User: The target is the cell envelope biogenesis protein LolA from Campylobacterales.

Target sequence: MRFFLAALFVSASLFAAPKDITSFNAKFIQTITDDNGKTIRYNGEIWASKPQNALWVYQKPIQKSVYVNGQKITVIEPAIEQVTLRTLENEIDFLAIVQKAKKVDNERYAATVKGQTYTVTFKNDVLASISYTDGFDNKVLIQFTAPVQNKPIDATRFKALIPADYDIIKG

Starting binder: DIDPDEFLEAFGYLYLYKVIKKYKMKEISEETLEELAMEFLLKIKYEYGFPGVEYDQVMEIFERFAEELKDILKKE

Model: All structures and outcomes here are computed rather than measured, with each effect judged at a predicted binding interface.

User: What does the first step, F11L/E47L/P51L, do to the binder?

Model: It ranks far lower than the start. Originally, binder F11 in helix 1 grazes target Q82, E47 in helix 2 hydrogen-bonds to target T84, and loop residue P51 rests on target F136. The variant cannot be placed reliably on the target, and no single substitution can be blamed.

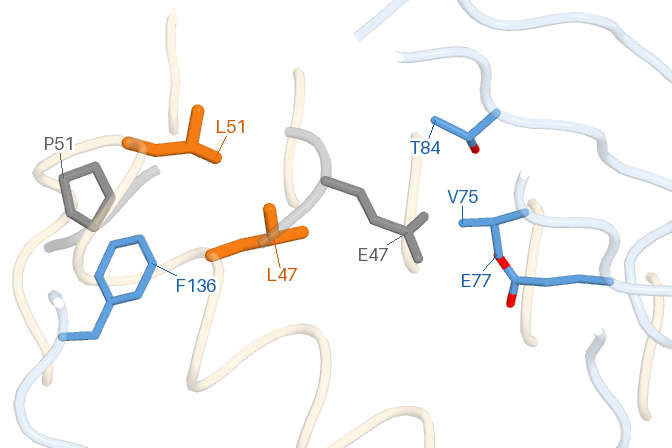
E47L and P51L overlaid on the earlier pose near target V75, E77, T84 and F136, with old side chains gray, new ones orange and target residues blue. In every panel, a dashed line is a polar contact in that particular model; the description keeps to bonds found in a majority of the models.

User: What about L42M, in helix 2?

Model: The predicted effect is negative. Binder L42 sits against target I32 and Y42, while methionine keeps I32 but trades Y42 for I40. Elsewhere, binder Y46 gains contact with target N138, but binder Y23 and K43 lose hydrogen bonds and K45 leaves target F136. Branched leucine may fit this hydrophobic patch better than a longer, flexible chain.

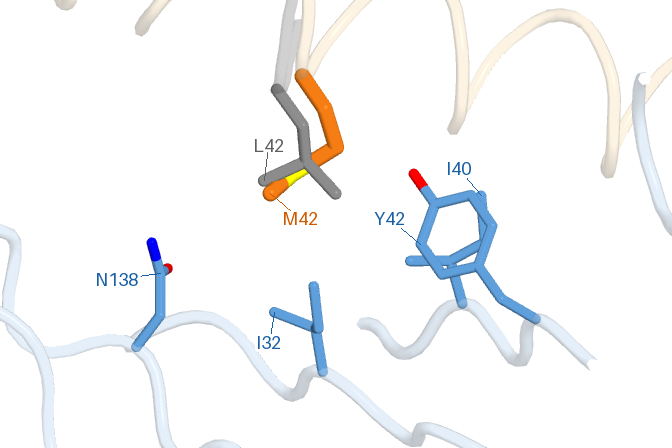
L42M beside target I32, I40, Y42 and N138.

User: And L42E?

Model: This is a much poorer predicted binder. No dependable binding arrangement emerges, plausibly because a carboxylate is costly to bury where leucine covers target I32 and Y42.

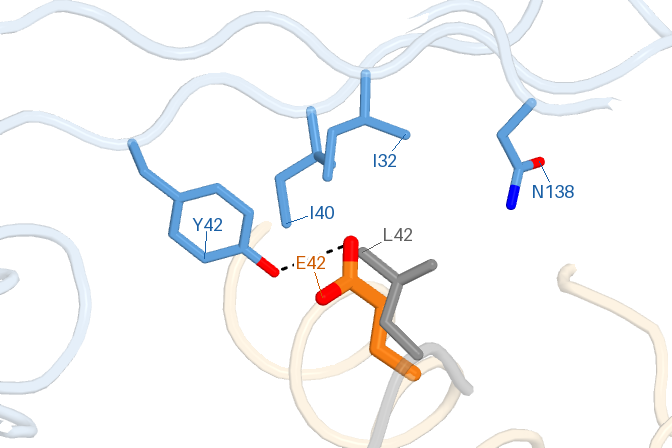
L42E with target I32, I40, Y42 and N138.

User: How does V19I/E34W/Y55W fare?

Model: It ranks far worse. In the starting binder, V19 in helix 1 touches target I62, while E34 in helix 2 forms a salt bridge with target K38 and Y55 in helix 3 leans on that same lysine. Added bulk or the missing charge could matter, but the variant's position is too uncertain to tell.

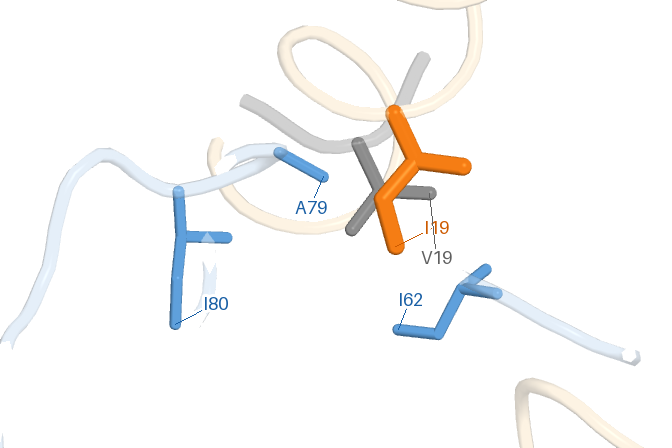
V19I near target I62, A79 and I80.

User: What happens with E39G, in helix 2?

Model: It is predicted to be very harmful. Binder E39 lies against target Y42, hydrogen-bonds to it and forms a salt bridge with target K64. Glycine hardly reaches Y42, and binder Y23 also loses contact with target I62. Losing the hold on Y42 is a likely cause, and glycine may loosen the helix too.

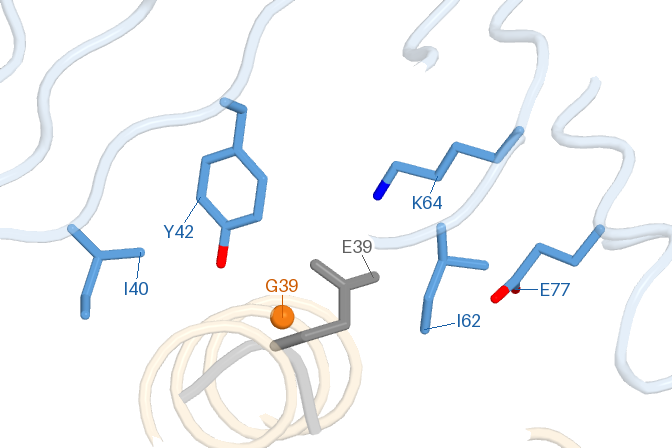
E39G among target I40, Y42, I62, K64 and E77.

User: And Y48R, further along that helix?

Model: It ranks higher and becomes the best design so far. Binder Y48 hydrogen-bonds to target Q82, whereas arginine finds no lasting partner. Binder E39 gains packing with target I62, and K43 with target E77, but binder L36 leaves I62 and Y46 loses hydrogen bonds to target R86 and N138. These mixed changes do not clearly explain the gain.

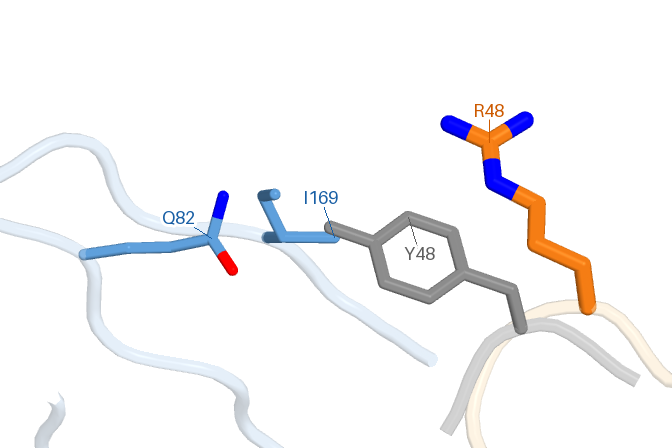
Y48R near target Q82 and I169.

User: With Y48R carried forward, what does E39D do?

Model: The predicted effect is positive, so it is kept too. Aspartate preserves the hydrogen bond and packing with target Y42. It gives up the salt bridge to target K64 and contact with I62, which binder L36 regains, and in this model it no longer crowds the negative charge of target E77. The shorter acid may ease repulsion while holding Y42, which suggests that the salt bridge is dispensable.

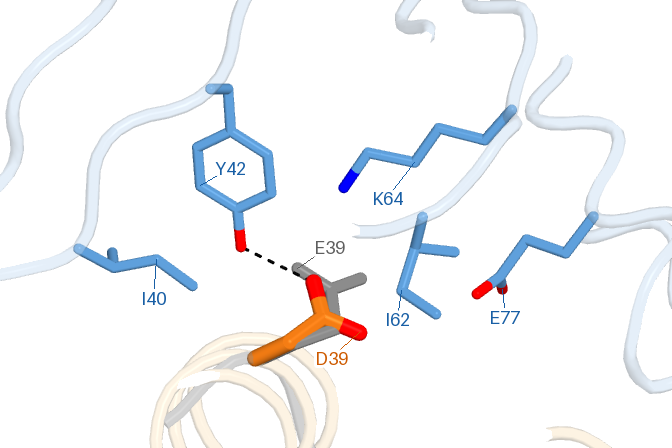
E39D among target I40, Y42, I62, K64 and E77.

User: What about Y15K/Y23I/Y55E?

Model: It ranks far lower than the best design so far, with no trustworthy placement on the target. Beforehand, binder Y15 and Y23 in helix 1 cover target I80 and I62 respectively, Y23 hydrogen-bonds to the backbone of target Q63, and Y55 meets target K38. Removing these rings together probably strips away useful packing.

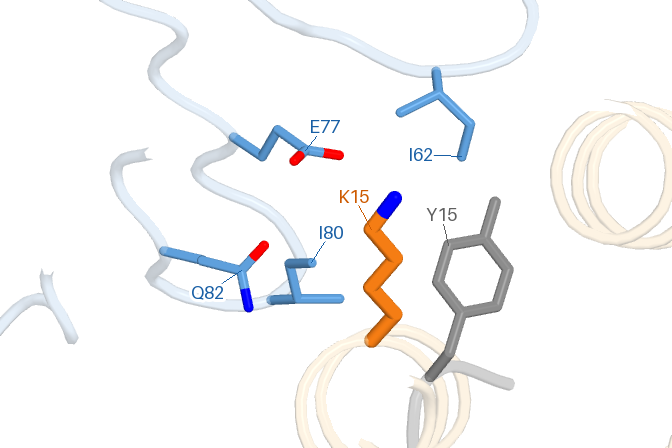
Y15K overlaid on the earlier pose near target I62, E77, I80 and Q82.

User: And Y15F/E34P/L42Q?

Model: The combination is predicted to be strongly harmful. Binder position 15 shifts from target I80 to I62, position 34 loses its light touch on target K38, and position 42 swaps packing on target I32 and Y42 for a hydrogen bond to N138. Binder M38 also leaves target D34. Proline may distort helix 2 and glutamine may suit the hydrophobic patch poorly, but this step cannot separate them.

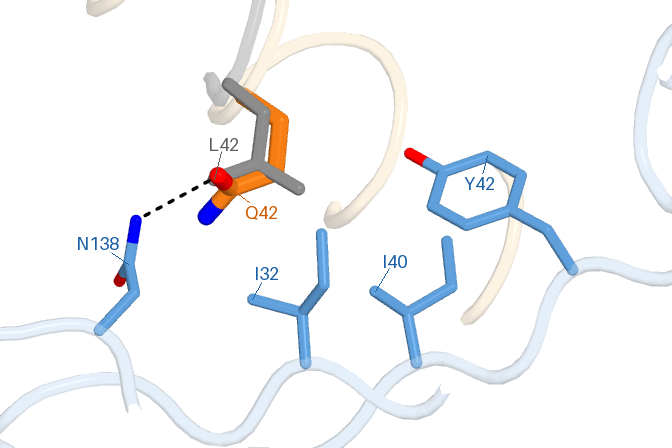
L42Q beside target I32, I40, Y42 and N138.

User: What comes of Y15T/L42F/K43L?

Model: It gives a far poorer predicted binder, whose placement is unresolved. Binder K43 in helix 2 normally forms a salt bridge with target E77 and a hydrogen bond to Q82, and leucine can supply neither. Threonine also offers less surface to target I80, and phenylalanine may crowd target I32. Any of these could contribute.

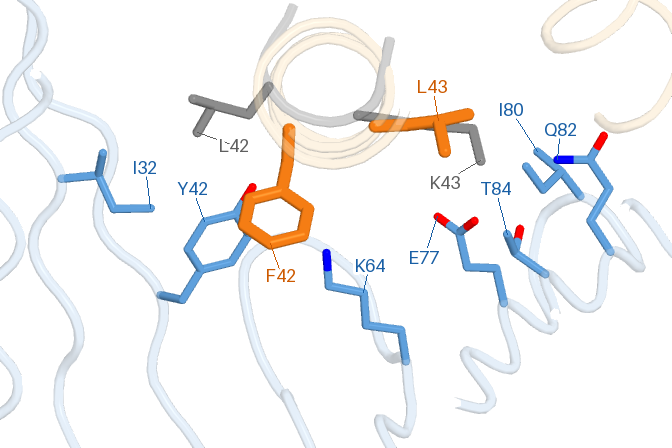
L42F and K43L with target I32, Y42, K64, E77, I80, Q82 and T84.

User: How about Y46N, in helix 2?

Model: It is predicted to be harmless but brings no gain, so Y46 stays. The binder's tyrosine hydrogen-bonds to target D134 and lies against D134 and F136, while asparagine only brushes target R86 and F136. The contacts do not explain why that loss costs so little.

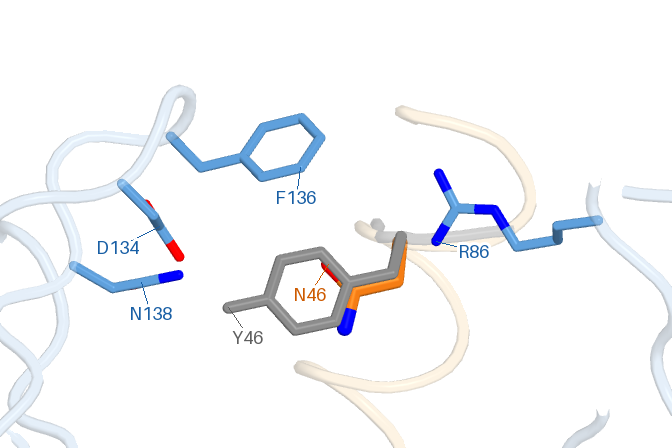
Y46N near target R86, D134, F136 and N138.

User: What does A10E/K22F/Y55F do?

Model: It ranks better, and all three substitutions join the best design so far. In helix 1, binder K22 touches target A79, whereas F22 covers both P78 and A79. Binder F55 keeps tyrosine's contact with target K38, position 10 has no stable contact either way, and Y15 leaves target I80. A ring on that nonpolar target loop is a plausible benefit, though K22F is not tested alone.

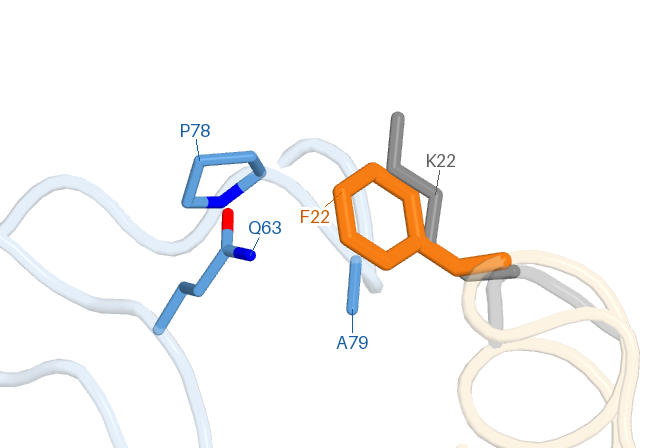
K22F beside target Q63, P78 and A79.

User: And I20L, in helix 1?

Model: The ranking is essentially unchanged, and I20 stays. Neither side chain engages the target steadily, so this conservative swap probably leaves the interface alone.

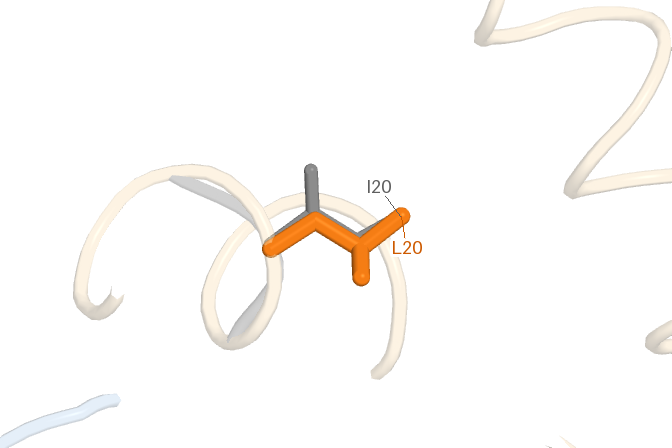
I20L, with no target residue close enough to draw.

User: What about M25I/E31K/R48Y?

Model: The predicted effect is neutral, and the set is not kept. Binder positions 25, in a loop, and 31, in helix 2, have no persistent target contact before or after. The restored Y48 only skims target Q82 and I169. Arginine's earlier advantage may therefore depend on the surrounding sequence.

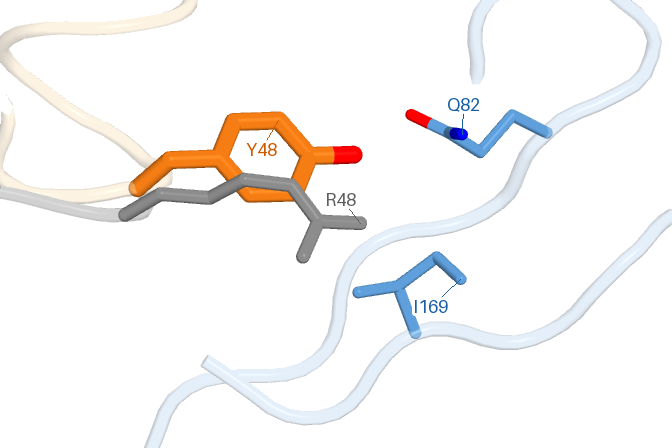
R48Y near target Q82 and I169.

User: How does E34K fare?

Model: It ranks much worse. Binder E34 forms a salt bridge with target K38, and the lysine variant has no convincing bound arrangement. Turning that attraction into repulsion is a likely reason.

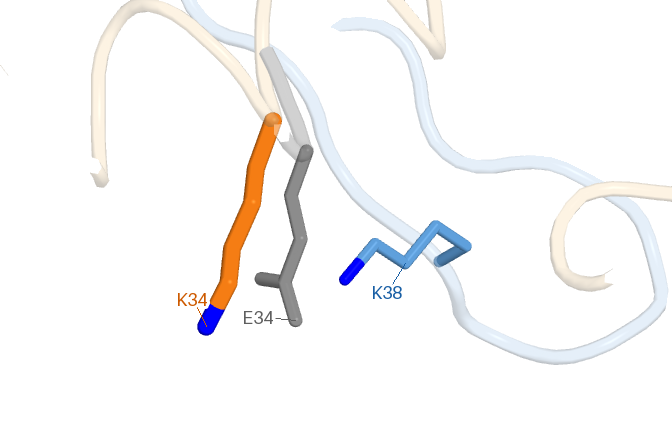
E34K overlaid on the earlier pose beside target K38.

User: And E31K alone?

Model: It ranks about level, so E31 stays. Neither residue holds on to the target, which probably explains why this charge reversal is tolerated while E34K is not.

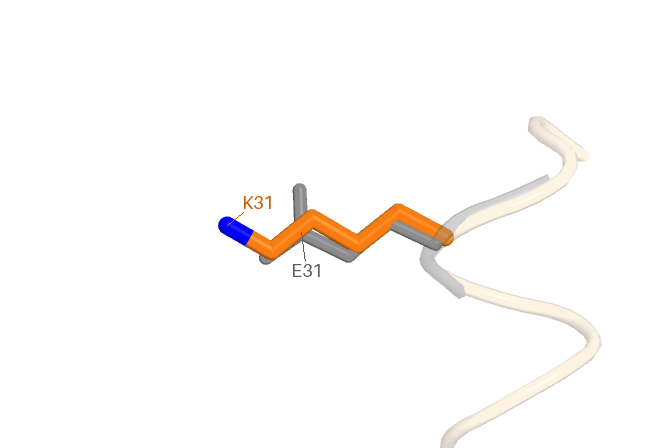
E31K, with no target residue near enough to show.

User: Which design is best overall?

Model: The one carrying A10E/K22F/E39D/Y48R/Y55F. It ranks far higher than the start, and its interface is predicted with confidence.

Final binder: DIDPDEFLEEFGYLYLYKVIKFYKMKEISEETLEELAMDFLLKIKYERGFPGVEFDQVMEIFERFAEELKDILKKE

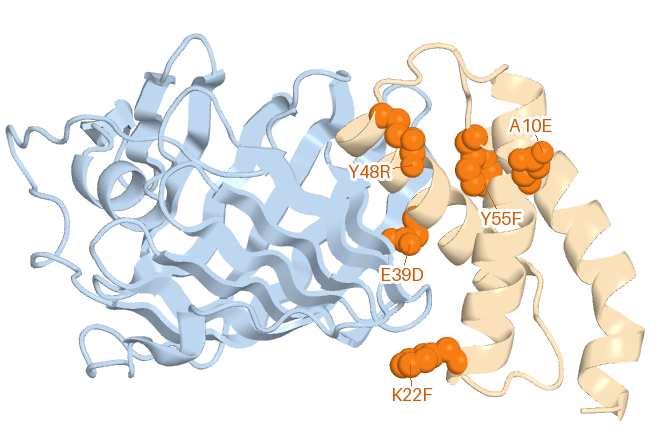
The whole final complex, with the target pale blue, the binder pale orange and side chains that differ from the start as orange spheres.

User: What does this target want from a binder?

Model: The predictions favor an interface carried mainly by helix 2. Single substitutions support leucine at binder position 42 against target I32, a short acid at 39 hydrogen-bonding to target Y42, and an acid at 34 facing target K38.

Contacts and combined substitutions suggest, less firmly, lysine at binder position 43 for target E77 and an aromatic ring at 55 against target K38. In helix 1, they point to valine at 19 on target I62, phenylalanine at 22 over target P78 and A79, and tyrosine at 23 for the backbone of target Q63.

Binder positions 20, 31 and 46 tolerate the replacements tried, and the value of R48 appears to depend on context. The predictions disfavor methionine and especially glutamate at 42, glycine at 39 and lysine at 34, as well as replacing the rings at 15, 23 and 55 together.